The target is a NUDIX domain-containing protein from Spirulina.

Target sequence: MAKKSKIRVIALALIHRGDDLFLSLGRDPETGREFCRALGGGVEFGETSADALRREFQEELQAELANVAYLGCIESLFTYNNIPHHEIIQLYRADFVDQKFYDLDVITFHEGDGCAKAERTKEARWIPLGELQTNPDRLVPAACWQYLDELAL

Starting minibinder: SDDDDLNTPDAREVKRSAAAEGLKLQNVTRDPDLVTFVFYKEYRDPESGKRVAEQLIVRLPRR

The predicted pose of the binder on its target:
């Protein structure tokens, strides 16, 4: 194994609906581990992490964010698909501007490449905090729990 | 022109494919290099009863 690992800067938003959190769902194809995490994406050169967060939500969900507020930084080291990852996460709280996102249960979204469907399929859901508490290892990174406690959810 | 971006062979195929899946064109955005189509539908999943939104984003190069 000769791959060079790199550190990525990621912006993520904790968005809640009462006691529910808006989270993406994932599954590690190597281990079968199911997990969930806040939505967002990579910070690009020349933008702030708050701008990256807004850009990512606009690009993936056509969603405008309001009340964006910085919560803190998480260092996240993990293995996914048998590849080690190292992320520096700029964590925010935020709200959706459009009420429609609060009225839905599930959002699936895909990206095509034009002439032929080349798909990346993602799914996001409102997940009750009580459900997460019964299996807290699902929420990644684990340090997110400390920020949920601080928000008095 | 705006009409040319909407009616290229690739744009027509994307619209046809999306329509076959029941998706409706929600938005078109134009950047210097790309035209982005956003297709959308909402439904209630008959098995789970959940309210589901499905979104498809397709980016095509501009000519």

Every structure and every effect on binding described here comes from computation, not from experiment.

Trial 1 is E21->Q/Y40->Q/Q55->N/L56->M. The binder's helical E21 has no steady contact, and Y40 on strand 2 grazes target K100 and L104. On strand 3, Q55 hydrogen-bonds to the target's E60 backbone and L56 rests on target H110. If these substitutions are introduced, binding is predicted to weaken. N55 keeps the backbone pairing with target T108 and H110 and meets F109, but loses the E60 bond, while M56 only brushes H110. Either loss could contribute.

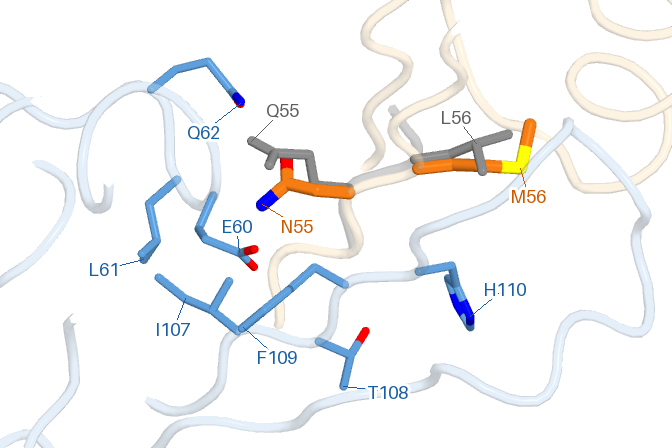
Q55->N and L56->M near target E60, F109 and H110, with old side chains in gray, new ones in orange and target residues in blue. In every panel, a dashed line is a polar contact in that particular model; a bond that most other predictions lack is treated as absent in the text.

Trial 2 is V14->Q/E54->R. V14, on helix 2, grazes target G114, and E54, on strand 3, hydrogen-bonds to and lies against target H110. In terms of predicted binding, the pair leaves the binder on par with the running best. Q14 sits more firmly on G114, whereas R54 leaves H110 and only skims target T108, so a gain may offset a loss.

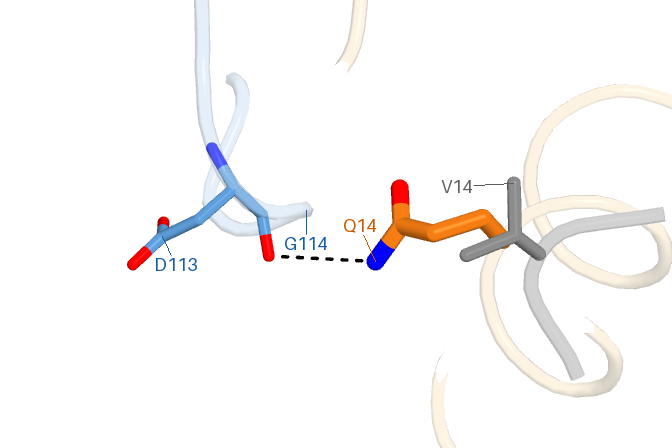
V14->Q beside target D113 and G114.

Trial 3 is V38->I, at a strand 2 residue that leans on target Q62. With this substitution, the modelled complex stays about as strong as before. Isoleucine makes the same contact, and its extra carbon apparently adds little against this polar neighbor.

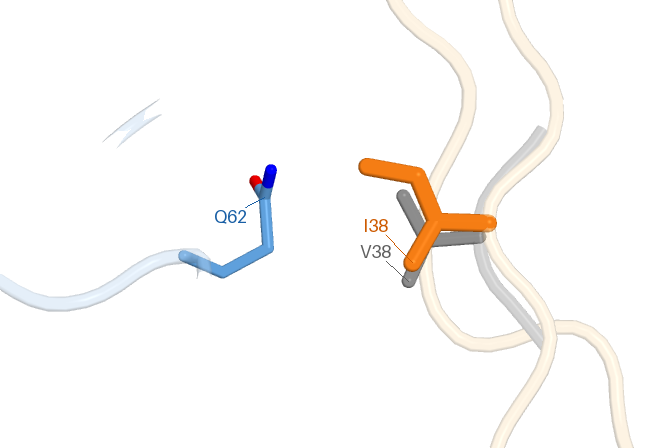
V38->I beside target Q62.

Trial 4 is A53->S/L56->R. A53 nestles against target L104 and I107 while its backbone pairs with V106 and T108; L56 lies on target H110. If both are introduced, binding is expected to weaken greatly. No reliable bound arrangement emerges. A hydroxyl may be poorly suited to the nonpolar patch around position 53, but the arginine could also be responsible.

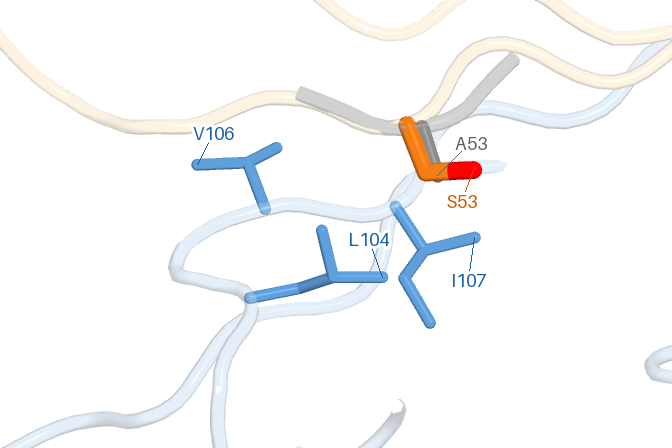
A53->S with target L104, V106 and I107.

Trial 5 is Q55->R alone, replacing the glutamine that bonds to the target's E60 backbone. In terms of predicted binding, it makes the binder inferior to the running best. R55 keeps that bond and the strand pairing, and adds contact with target L61 and Q62. The contacts do not explain the decline, though placing a charge against L61 may be costly.

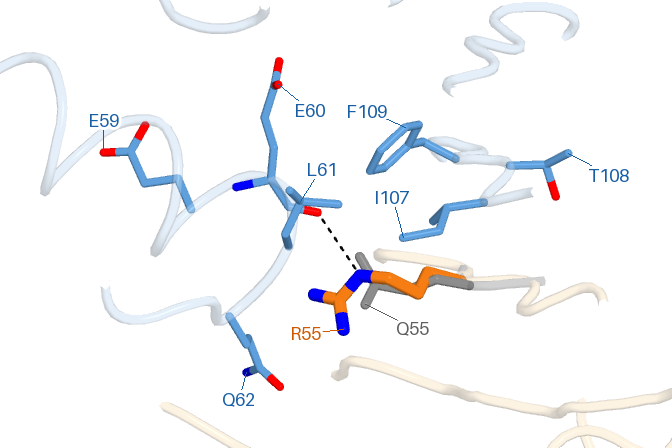
Q55->R among target E60, L61, Q62 and F109.

Trial 6 is K50->R/R51->Y/L56->E/V58->T, all on strand 3. K50 rests on target D105, near the like-charged R125, and R51 bonds through its backbone to target D105 and V106. L56 lies on target H110, and V58 grazes G112 and G114. Owing to these substitutions, the modelled complex weakens sharply. The binder has no dependable placement, so the loss cannot be traced to any one position.

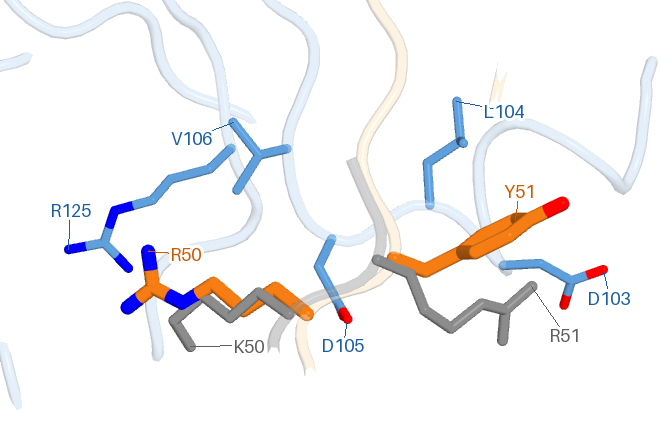
R51->Y and K50->R near target D105, V106 and R125.

Trial 7 is T29->I/V52->M. T29, on strand 1, has no lasting contact, and V52, on strand 3, sits on target V106. If this pair is introduced, binding is predicted to improve. M52 stays on V106, I29 lightly touches target Q62, and the binder's R51 gains a salt bridge to target D105, although it also nears target R17. The flexible, nonpolar methionine may cover V106 better, but its share is not isolated. Both substitutions carry forward.

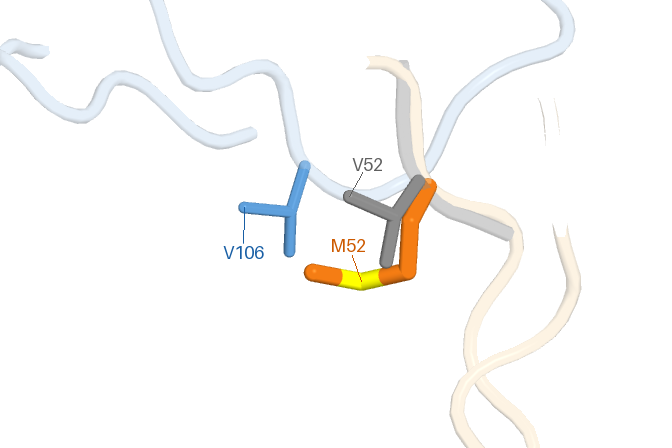
V52->M against target V106.

Trial 8 is E54->Q, at a glutamate that rests on target H110 in the running best. For predicted binding, the substitution puts the binder level with that design. Q54 only brushes target T108 and H110, and simply removing the negative charge seems to bring no net benefit.

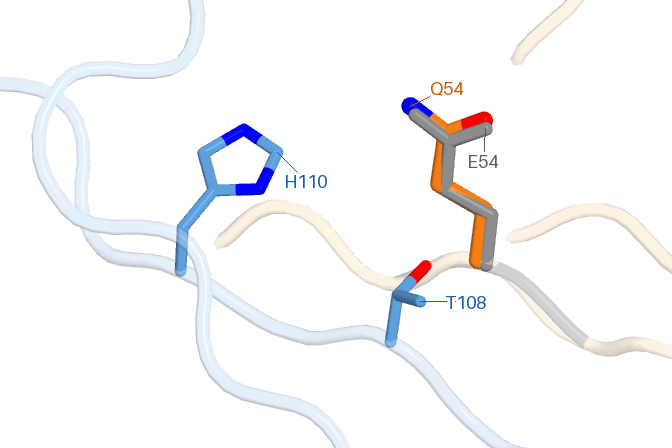
E54->Q near target T108 and H110.

Trial 9 is A53->I, at the alanine facing target L104 and I107. Owing to this single substitution, the modelled complex weakens drastically, and no trustworthy binding mode remains. Isoleucine ordinarily suits both strands and nonpolar surfaces, so the likely problem is room: its branched side chain may hold the paired backbones apart.

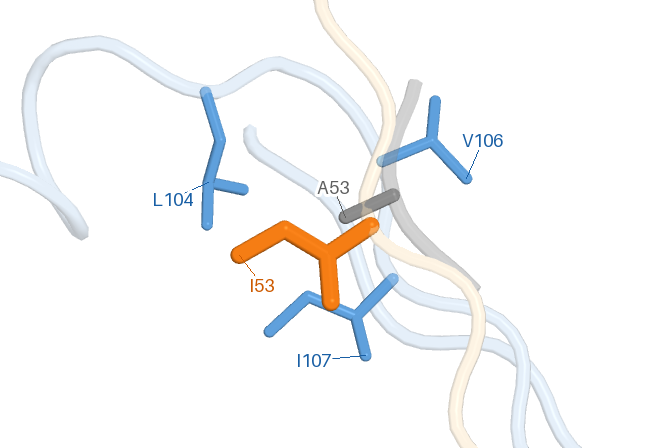
A53->I with target L104, V106 and I107.

Trial 10 is A53->I/L56->V. A53 sits against target L104 and I107, and L56 touches target H110 and A116. If the two are introduced together, predicted binding falls steeply. Again the binder finds no convincing position. The isoleucine had this effect alone, and a smaller residue at 56 does not compensate.

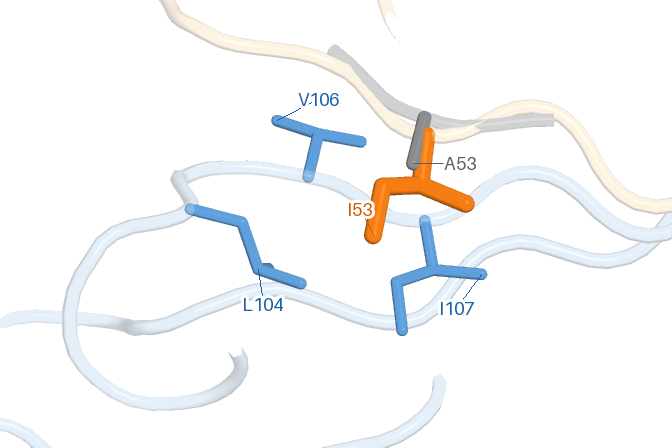
A53->I facing target L104 and I107, with V106 alongside.

Trial 11 is E54->K, again at the residue lying on target H110. In terms of predicted binding, it makes the binder superior to the running best. K54 stays on H110; elsewhere, binder R51 gains contact with target L104 and binder S17 leaves target A116. Lysine may combine a chain that fits along the histidine with a charge suited to this acid-rich region. Charge alone seems insufficient, since arginine left H110 and brought no gain alongside V14->Q. K54 is kept.

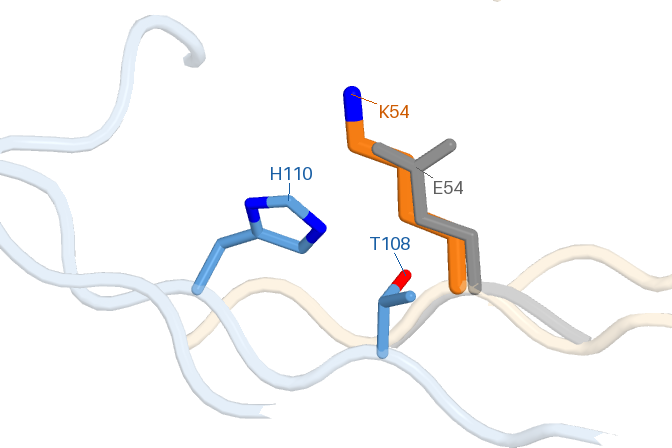
E54->K near target T108 and H110.

Trial 12 is K50->Y/V58->Y. K50 lies on target D105 near R125, and V58 now rests on target G114 and C115. Owing to the two tyrosines, the complex is predicted to weaken. Y50 still meets D105 and removes the like-charge pairing, but Y58 shifts to target G112, and binder L56 loses target A116. The ring at 58 may fit this loop poorly, or the lysine's attraction to D105 may be missed.

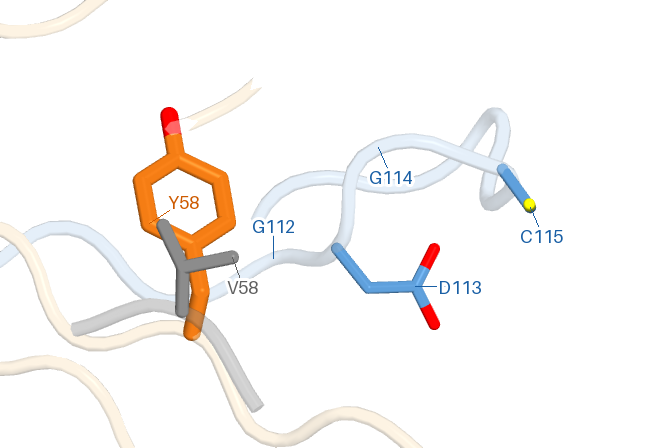
V58->Y along target G112, D113, G114 and C115.

Trial 13 is K50->I/V58->I, replacing the same lysine at target D105 and valine at target G114 and C115. If these are introduced, binding is expected to weaken greatly. The binder settles in a different pose, with I50 on target Y70 and I58 skimming target T79. These contacts suggest that the original strand pairing is lost, without showing which isoleucine is responsible.

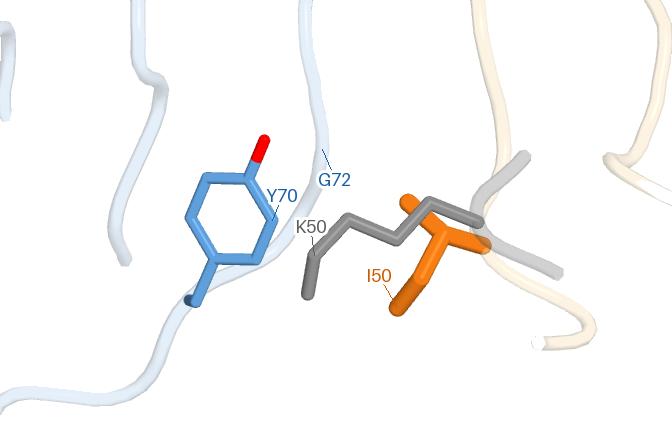
K50->I near target Y70 and G72, with the earlier binder overlaid on this trial's pose.

Trial 14 is K50->R/R51->H/A53->L/L56->M. K50 touches target D105, R51 engages target D103 through V106, A53 faces target L104 and I107, and L56 lies on target H110 and A116. In terms of predicted binding, the set makes the binder far inferior to the running best. Yet most contacts persist, and M56 extends to target E111, K117 and A118. Binder E42 loses target L104, and L53 loses a backbone bond to target T108. Crowding at 53 would fit the isoleucine result, but the contacts hardly account for so large a drop.

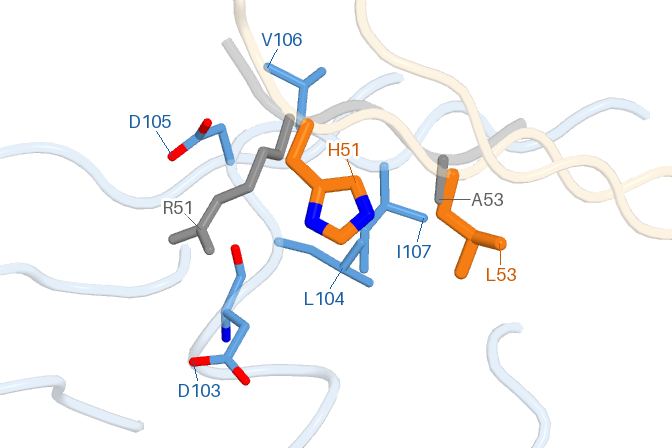
R51->H and A53->L along target D103 through I107.

Trial 15 is E13->R/V38->I/Q55->L/R59->H. E13, on helix 2, has no steady partner, and V38 leans on target Q62. Q55 bonds to the target's E60 backbone, and R59, on strand 3, forms a salt bridge with target E111. Owing to these substitutions, the modelled complex strengthens.

L55 gives up the E60 bond and settles against target L61 and F109, a nonpolar pair that plausibly suits leucine better than glutamine, asparagine or arginine. H59 hydrogen-bonds to E111 and extends the backbone pairing to target G112. R13 grazes target G114 and C115, I38 grazes target E59 and E60, and binder N27 and I29 now engage target E59. Positions 55 and 59 are the likeliest contributors, though neither substitution is isolated. All four carry forward.

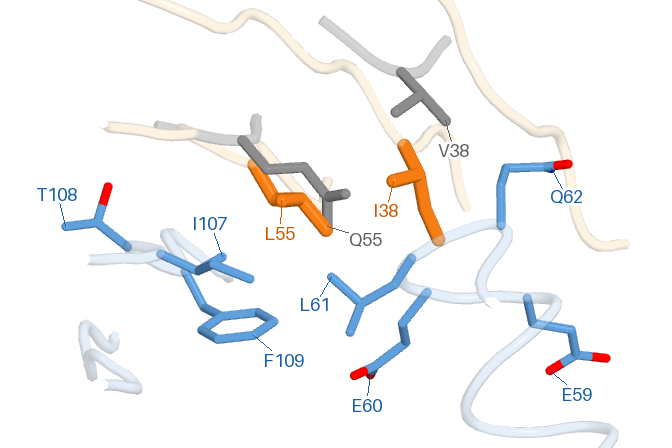
Q55->L and V38->I near target E59, E60, L61, Q62 and F109.

Trial 16 is R13->E/K50->R. R13 skims target G114 and C115, and K50 lies on target D105 near R125. If both are introduced, predicted binding stays about the same. E13 rests on C115, and R50 reproduces the lysine's contacts, including the nearby like charge. The charge at 13 appears to matter little.

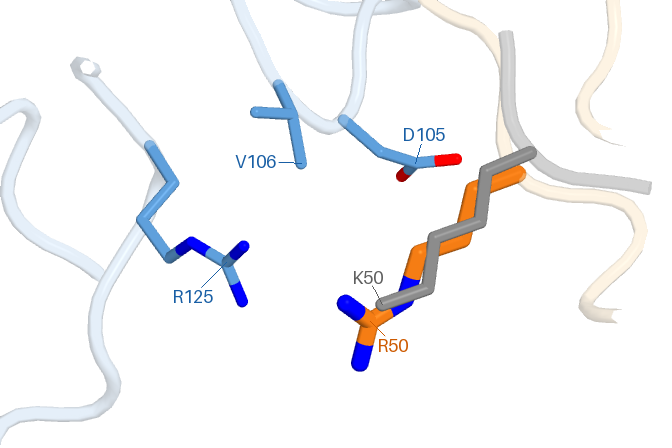
K50->R near target D105, V106 and R125.

Trial 17 is R51->N/L56->E. R51 touches target L104 and bonds through its backbone to D105 and V106, while L56 rests on target H110. In terms of predicted binding, the pair leaves the binder comparable to the running best. N51 keeps the arginine's contacts and adds a bond to the target's D103 backbone. E56 leaves H110 and approaches the like-charged target E119, so the effects may cancel.

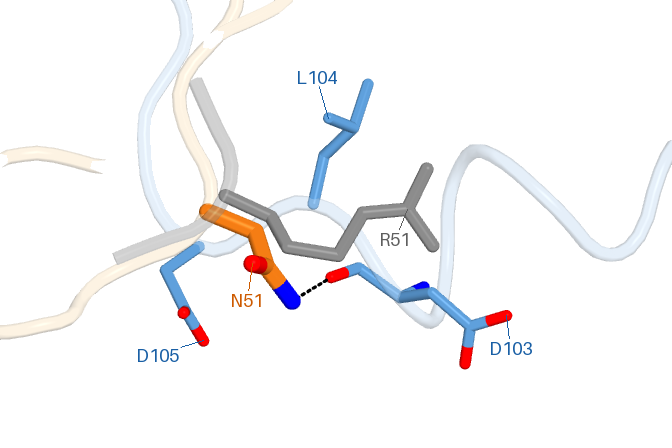
R51->N beside target D103, L104 and D105.

Trial 18 is R13->L/R51->F, replacing the arginines that graze target G114 and C115 and lie on target L104, respectively. With these substitutions, the modelled complex holds about as well as before. L13 rests on C115, and F51 preserves both the L104 contact and the backbone bonds. Position 51 probably contributes mostly through its main chain.

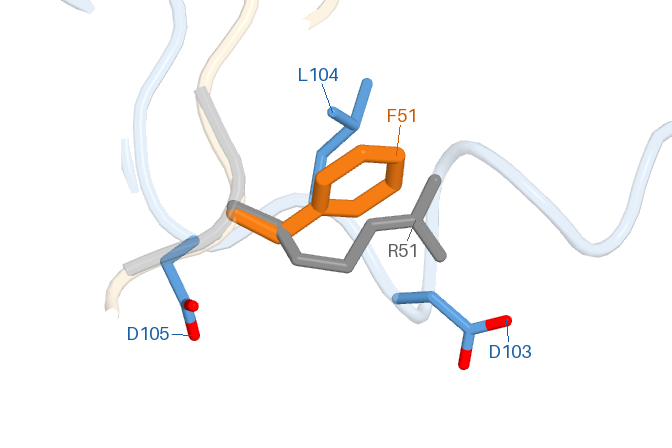
R51->F beside target D103, L104 and D105.

The best design overall comes from trial 15 and carries E13->R/T29->I/V38->I/V52->M/E54->K/Q55->L/R59->H. It is predicted to bind far better than the starting binder, with a confidently modelled interface.

Final sequence: SDDDDLNTPDARRVKRSAAAEGLKLQNVIRDPDLVTFIFYKEYRDPESGKRMAKLLIVHLPRR

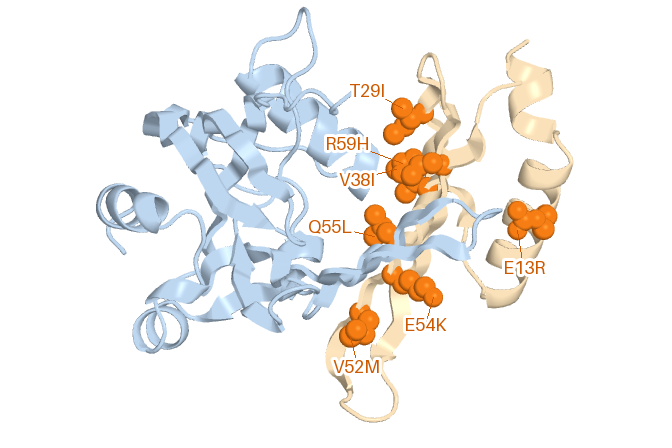
The whole final complex, with the target in pale blue, the binder in pale orange and side chains that differ from the start as orange spheres.

The predictions favor a binder whose strand 3 pairs with the target's V106 to G112 stretch through the backbones of positions 51, 53, 55, 57 and 59. Position 53 appears to need a small nonpolar side chain against target L104 and I107, with alanine the best seen. Lysine is favored at 54, on target H110. Methionine at 52 on target V106, leucine at 55 against L61 and F109, and histidine at 59 bonding to E111 each belong to an improving combination. Around this strand, binder Q26, N27 and I29 engage target E59, E60 and Q62, and binder E42 forms a salt bridge with target K100.

The predictions allow more freedom at 13 and 51, and accept valine or isoleucine at 38 and lysine or arginine at 50, beside target D105. They argue most clearly against isoleucine at 53 and arginine at 55. Serine or leucine at 53, and tyrosine or isoleucine at both 50 and 58, also fare poorly, though only in combinations. Throughout, keeping the paired strands close seems to matter more than adding bulk or extra contacts.